Designing a nanobody against a DUF4267 domain-containing protein

The target is a DUF4267 domain-containing protein from Actinomycetes: MEKEQARQLAETVAWGRIAIGVTALVAPTLPLRPWVGRDFAWQPRAKLLARSLGARDLALGIGVILALRHDGPVRGWVEGSGVADAGDCLSTLLAFGKLPKSGRWLVLLSAAGAAAAARIAAPAVD

The starting nanobody, numbered sequentially along its chain: QVQLVESGGGLVQAGGSLRLSCAASGLTISGYNLGWFRQAPGKEREFVAAIDPYDITDYADSVKGRFTISRDNSKNTQYLQMNSLKPEDTAVYYCAAQDEYSFDYSDPDVYWGQGTQVTVSS

Computed backbone of the complex, before any changes:
């Protein structure tokens, strides 16, 4: 993959991650409900957990964007984002039978796609 | 002081309809996730329906196509229209409100009504 293609892919994924992160911080049950289910989204403290995950995604996405904008090292941010996505895949797989039928696939495929994008882009971004 | 007051419960024959209302005071429902849960004797409380601040609705599989949740922000009230009622729908129905946007964790995460009985006879 060419450097410019890799940087464009990393930027696109980062903006998507920022959007998800902001959404989870502001409206935490919106991303939580399709992922972990209606019953859990209504439990006390679910907002705390959703917002913490949103803060993680926001920090990773902002890290990529700032590194790109300031012409700094991008690879570490992209790899770190990929680790977070792989962790989301693993967590989703470990609980798979207990998760909403369509939402578990949505999250699994989205996280797997983002992790794959990170693996492909990371060697070429710098 | 936040208060949710259910009304509209009662006894109805199978195949009939009921409309539950949940009037809120002490909060403005427009920013809240709203929902209904039910608990039959000897069973765990189960999710029935929800509507978020963006009017996206969600339903338990057992009630899809028969129940409709809605909200009227001008009356600060949410509704559950229950059609084609079955004896299996017999339960105490609870309305619920959860503040989607607040960062104030000193209050309860979810506000609950006291419940209204719905009984569906054969």
């Amino acid at each position: 993959m060419e450097k410019e293609q890799a940087r464009q892919l990393a930027e696109t994924v980062a903006w998507g991650r920022i959007a998800i992160g902001v959404t989870a911080l502001v409206a935490p049950t919106l991303p939580l409900r399709p992922w972990v289910g209606r019953d859990f989204a209504w439990q006390p403290r679910a907002k705390l957990l959703a917002r913490s995950l949103g803060a993680r995604d926001l920090a990773l996405g902002i890290g990529v964007i700032l590194a790109l904008r300031h012409d700094g090292p991008v690879r570490g941010w992209v790899e770190g984002s990929g680790v977070a996505d792989a962790g989301d895949c693993l967590s989703t797989l470990l609980a798979f039978g207990k998760l909403p039928k369509s939402g578990r696939w949505l999250v699994l495929l989205s996280a797997a796609g983002a992790a794959a994008a990170a693996r492909i882009a990371a060697p070429a971004v710098d | 002081q936040v208060q949710l007051v259910e009304s509209g419960g009662g006894l109805v024959q199978a195949g009939g309809s009921l409309r539950l209302s949940c009037a809120a005071s002490g909060l403005t429902i427009s920013g809240y996730n709203l929902g209904w849960f039910r608990q039959a004797p000897g069973k765990e409380r189960e999710f029935v329906a929800a509507i978020d601040p963006y009017d996206i609705t969600d339903y338990a599989d057992s009630v899809k196509g028969r129940f409709t949740i809605s909200r009227d922000n001008s009356k600060n009230t949410q509704y559950l229209q229950m059609n084609s009622l079955k004896p299996e729908d017999t339960a105490v129905y609870y309305c619920a409100a959860q503040d989607e946007y607040s960062f104030d964790y000193s209050d309860p995460d979810v506000y609950w009504g006291q419940g209204t009985q719905v009984t569906v006879s054969s």

All structures and binding effects here are model predictions, and experiments might show otherwise.

What happens when the nanobody takes L34I+A96T+F103L+V110I? Predicted affinity falls, and the starting design remains the incumbent. Binder A96 and V110 rest against target W42, L34 grazes it, and F103 lies against target R51. The candidate has no reliable pose, so crowding around W42 and losing the ring beside R51 are only possible explanations.

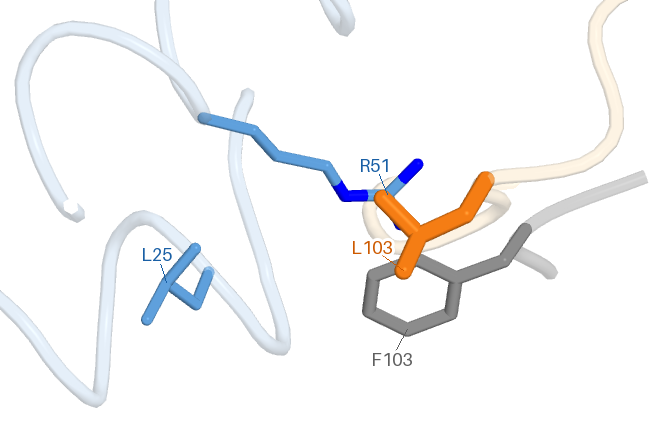
F103L overlaid on the earlier pose near target L25 and R51, with the old side chain gray, the new one orange and target residues blue. Here and below, any dashes link polar atoms that lie close in one sampled model; the text counts only contacts that most of the models share.

How does removing two CDR2 hydroxyls, with Y54F+Y59F, play out? The candidate is more likely to bind, by the model, and becomes the incumbent. Binder position 54 has no lasting contact either way, and position 59 keeps its backbone hydrogen bond to target R38. In CDR3, S102 gains a backbone hydrogen bond to target K47, and Y105 meets target L48. The swapped residues' own contacts do not explain the gain.

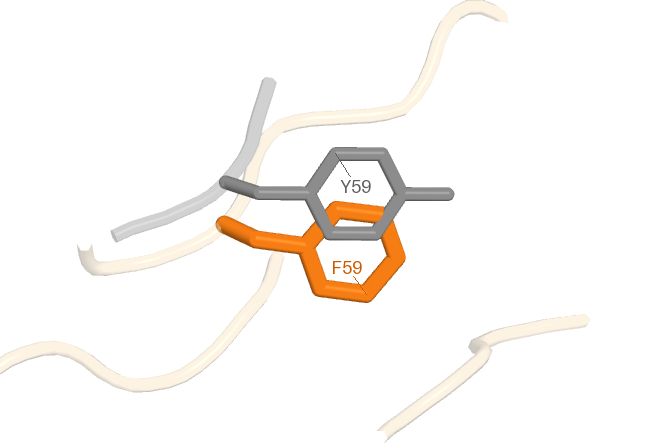
Y59F, with no target residue close enough to draw.

What does Y105N do in CDR3? Predicted affinity falls sharply, with no dependable pose. Binder Y105 lies against target L48 and hydrogen-bonds to R51. Asparagine can also form hydrogen bonds, but probably lacks the reach and broad surface to do both jobs.

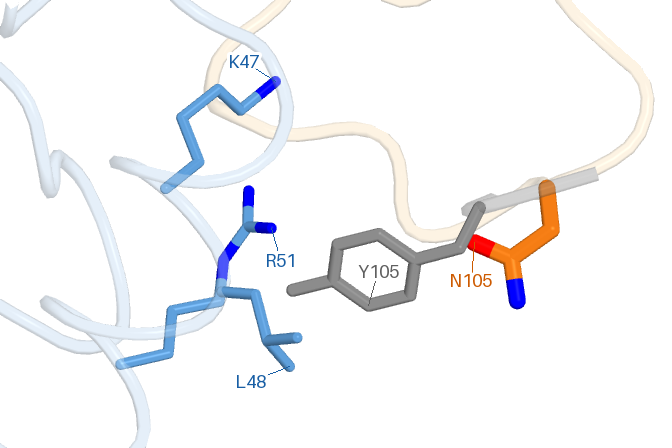
Y105N with target K47, L48 and R51.

Where does L34F+D52Q+A97V+F103R lead? This candidate is much less likely to bind, by the model, and finds no clear placement. It removes the salt bridge from binder D52 in CDR2 to target R33, replaces the ring beside target R51 with a positive charge, and enlarges two residues bordering W42. Any of these could contribute.

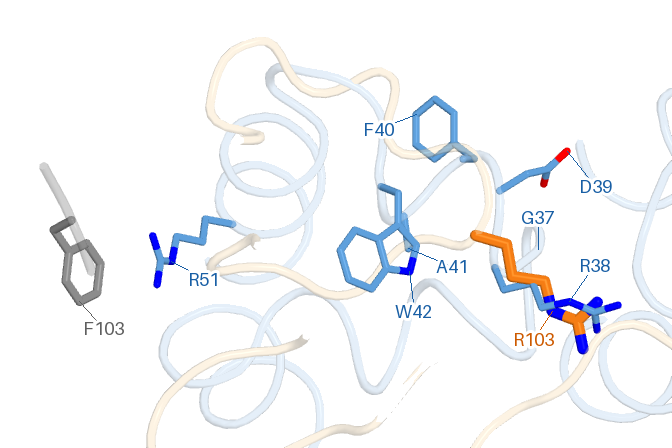
F103R overlaid on the earlier pose, with target residues including R38, W42 and R51.

What comes of Q98M+V110I in CDR3? Predicted affinity drops steeply, and the pose becomes uncertain. In the incumbent, both binder residues touch target W42, and Q98 hydrogen-bonds to the backbone of target A41. V110I has now appeared in two losing candidates, which casts suspicion on extra bulk there without isolating it.

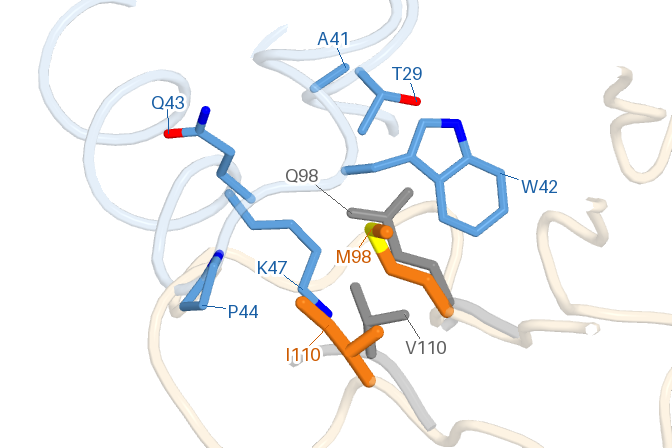
Q98M+V110I overlaid on the earlier pose near target A41, W42 and P44.

How does D58G+A97G+D99Y+F103W fare? By the model, it is far less likely to bind, and no trustworthy pose emerges. Binder D58 in CDR2 gives up its salt bridge to target R38, while larger rings replace D99, whose backbone bonds to target K47, and F103, beside R51. The glycines may also loosen the loops, but these effects cannot be separated.

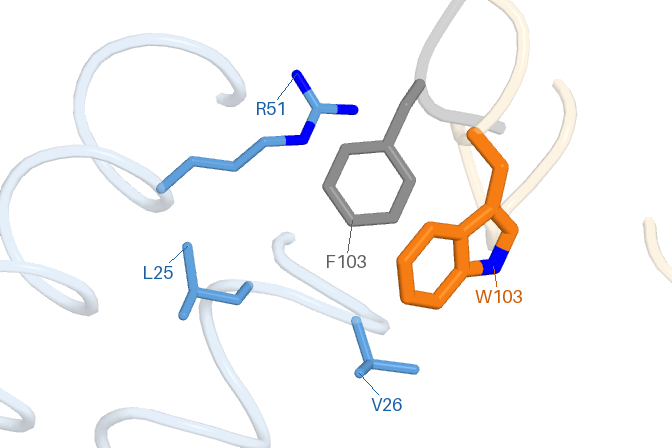
F103W with target L25, V26 and R51.

What about F59Y+Q98I+Y101F+P108D? Predicted affinity rises sharply, and all four swaps enter the incumbent. Binder I98 trades glutamine's hydrogen bond to target A41 for contact with P44 while staying against W42, plausibly a good match for those nonpolar rings. F101 keeps target V26 and its backbone bond to R51 but leaves A27. The restored Y59 only brushes target R38, and D108 makes no steady contact.

Elsewhere, binder F54 settles against target A27 and L30, Y105 reaches target P44, and binder N33 leaves W42. Better nonpolar packing may explain the gain, though no single swap can claim it.

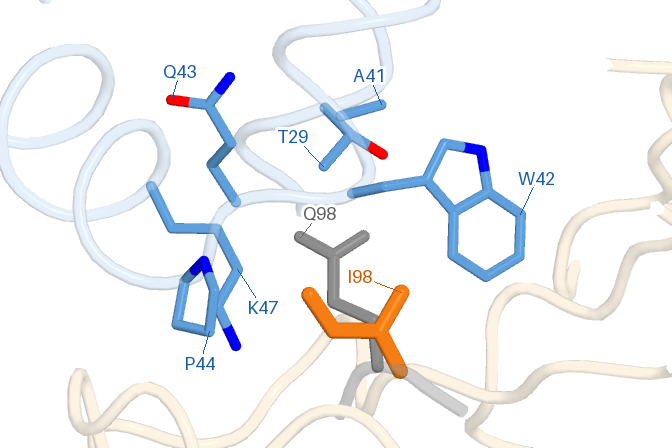
Q98I with target residues including A41, W42 and P44.

What follows from N33D+I56M+D99N+F103H? Predicted affinity falls a long way, with no settled pose. In the incumbent, binder N33 in CDR1 hydrogen-bonds to target T29, I56 skims target L30 and R33, D99 bonds through its backbone to target K47, and F103 lies on R51. Losing D99's negative charge or making position 103 more polar might hurt, but the cause is unresolved.

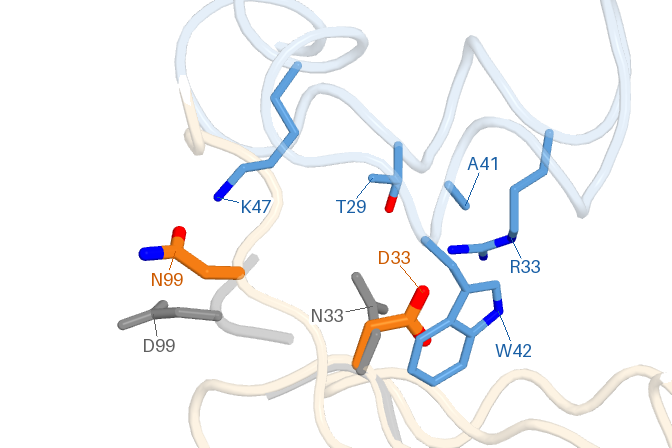
N33D+D99N overlaid on the earlier pose near target T29, R33 and K47.

What difference does one added hydroxyl, F103Y, make? The candidate is much less likely to bind, by the model. Binder Y103 still rests on target R51 and even gains a hydrogen bond to the backbone of L25, but binder V110 loses target W42. The hydroxyl may shift CDR3 out of its best fit. An added hydrogen bond need not improve an interface.

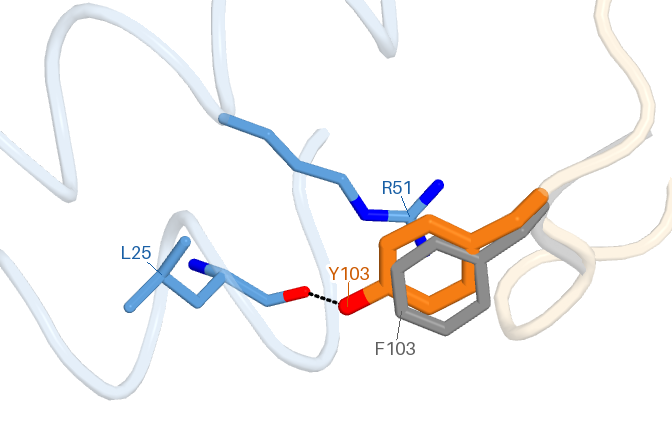
F103Y with target L25 and R51.

What is the effect of N33R+F101W? Predicted affinity falls heavily. The binder's new arginine touches target W42 and R33, but gives up the hydrogen bond to T29 and brings two positive charges together, a likely source of repulsion. Binder W101 keeps target V26 but loses the backbone bond to R51. Binder F54 also leaves target A27, while D58 adds packing against R38.

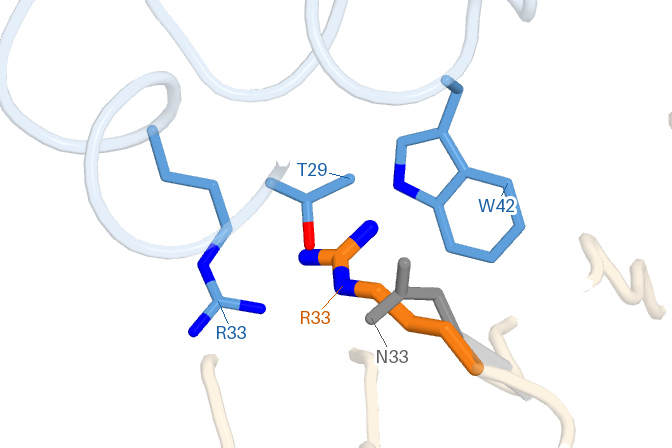
N33R with target T29, R33 and W42.

How does the design respond to F54R+A97V? It is far less likely to bind, by the model, and its placement is unreliable. Binder F54 covers target A27 and L30, a nonpolar patch that probably suits arginine poorly. A97V, at the edge of target W42, appeared in an earlier losing candidate and may share the blame.

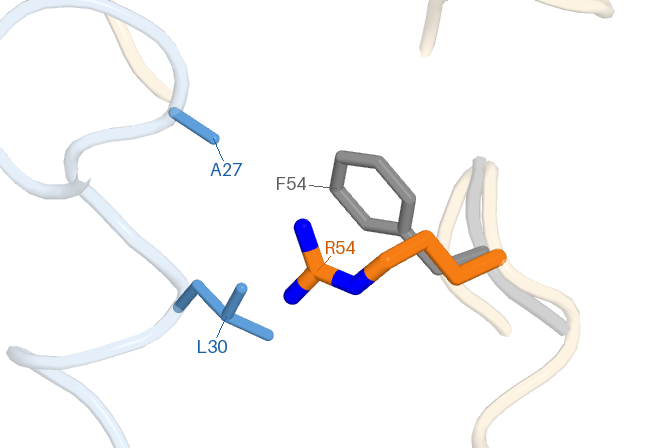
F54R overlaid on the earlier pose near target A27 and L30.

What does L34I+A96G+I98V+Y105W bring? A large fall in predicted affinity, without a credible pose. The first three swaps reshape or shrink the binder surface around target W42. The fourth replaces a tyrosine that now spans target P44, R45, K47 and L48 and hydrogen-bonds to R51. Either region could be responsible.

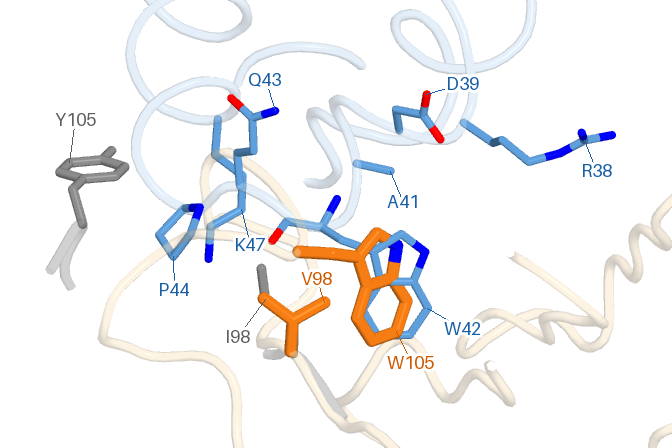
Y105W+I98V overlaid on the earlier pose near target W42, P44 and K47.

What happens with I98M? Predicted affinity rises, and this candidate takes over as incumbent. Binder M98 touches the same target W42 and P44, and its flexible, unbranched chain may fit them better. Binder N33 trades its hydrogen bond to target T29 for contact with W42, S102 adds a hydrogen bond to target K47, and E100 loses its backbone bond to R51. Methionine's success adds to the suspicion of V110I in the earlier Q98M+V110I, although the surrounding sequence has changed.

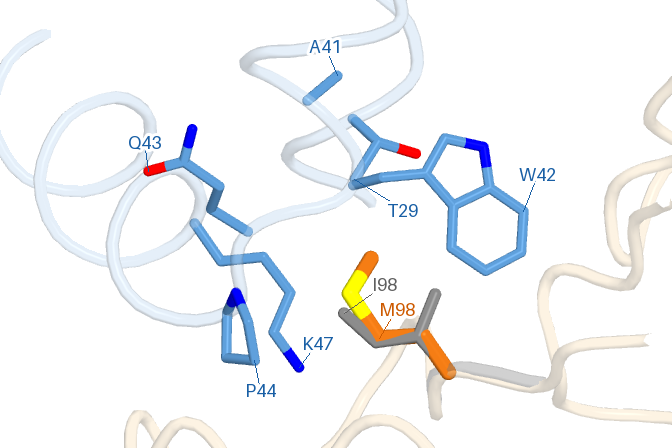
I98M with target residues including W42, P44 and K47.

Where does D52G+M98V leave the design? Much less likely to bind, by the model. Binder G52 loses the salt bridge and packing with target R33, and the shorter V98 touches W42 but misses P44. Binder F54 also leaves target A27 and L30, and F101 loses its backbone bond to R51. Contacts gained with target P28, T29 and L30 apparently do not compensate.

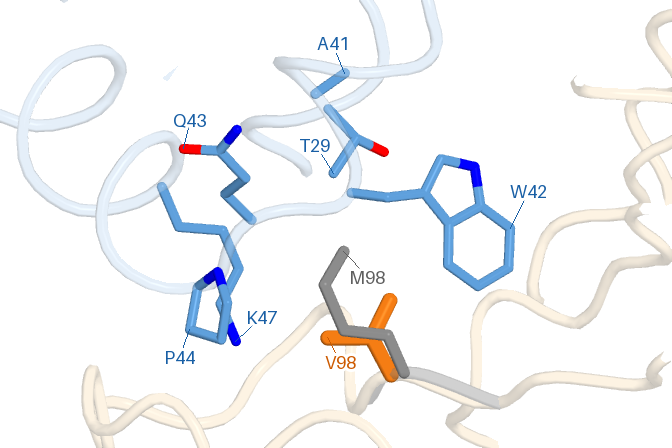
M98V with target residues including W42 and P44.

And what of N33L+L34F+D58Y+D99H? Predicted affinity falls, so the incumbent stays. Binder L33 adds target T29 to its W42 contact, F34 still only skims W42, and H99 keeps the backbone bond to target K47. Binder Y58 lies against target R33 and R38 and hydrogen-bonds to R33, but the salt bridge to R38 is gone. M98 reaches target K47 as S102 loses a hydrogen bond to it. Removing two negative charges from a binder facing arginines and lysine plausibly outweighs the added packing.

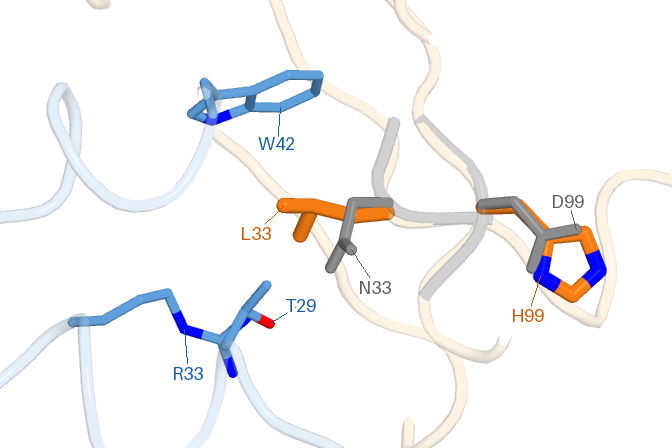
N33L+D99H with target residues including T29, R33 and W42.

The best design overall carries Y54F+Q98M+Y101F+P108D. Its predicted affinity is far above that of the start, and its modelled interface is confident: QVQLVESGGGLVQAGGSLRLSCAASGLTISGYNLGWFRQAPGKEREFVAAIDPFDITDYADSVKGRFTISRDNSKNTQYLQMNSLKPEDTAVYYCAAMDEFSFDYSDDDVYWGQGTQVTVSS

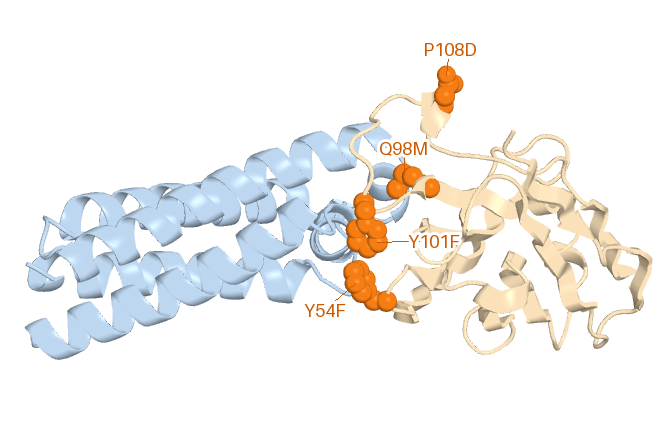
The final complex, with the target pale blue, the binder pale orange and side chains that differ from the start shown as orange spheres.

The predictions favor a snug, largely nonpolar cradle for target W42, formed by binder N33, F37, A96, M98 and V110, with methionine preferred to isoleucine at 98. They also favor particular rings: binder F54 on target A27 and L30, F101 on V26, F103 on R51, and Y105 along P44, R45, K47 and L48. Single swaps support phenylalanine over tyrosine at 103 and tyrosine over asparagine at 105.

Around this core, the modelled interface pairs acids with the target's positive charges: binder D52 with target R33, D58 with R38, D107 with R45 and D109 with K47. Binder E100 and S102 add hydrogen bonds to target T29, K47 and R51. Although this evidence comes from combined swaps, the predictions favor keeping the acids at 52, 58 and 99, and avoiding arginine at binder positions 33, 54 and 103, valine at 98, and extra bulk at 97 and 110.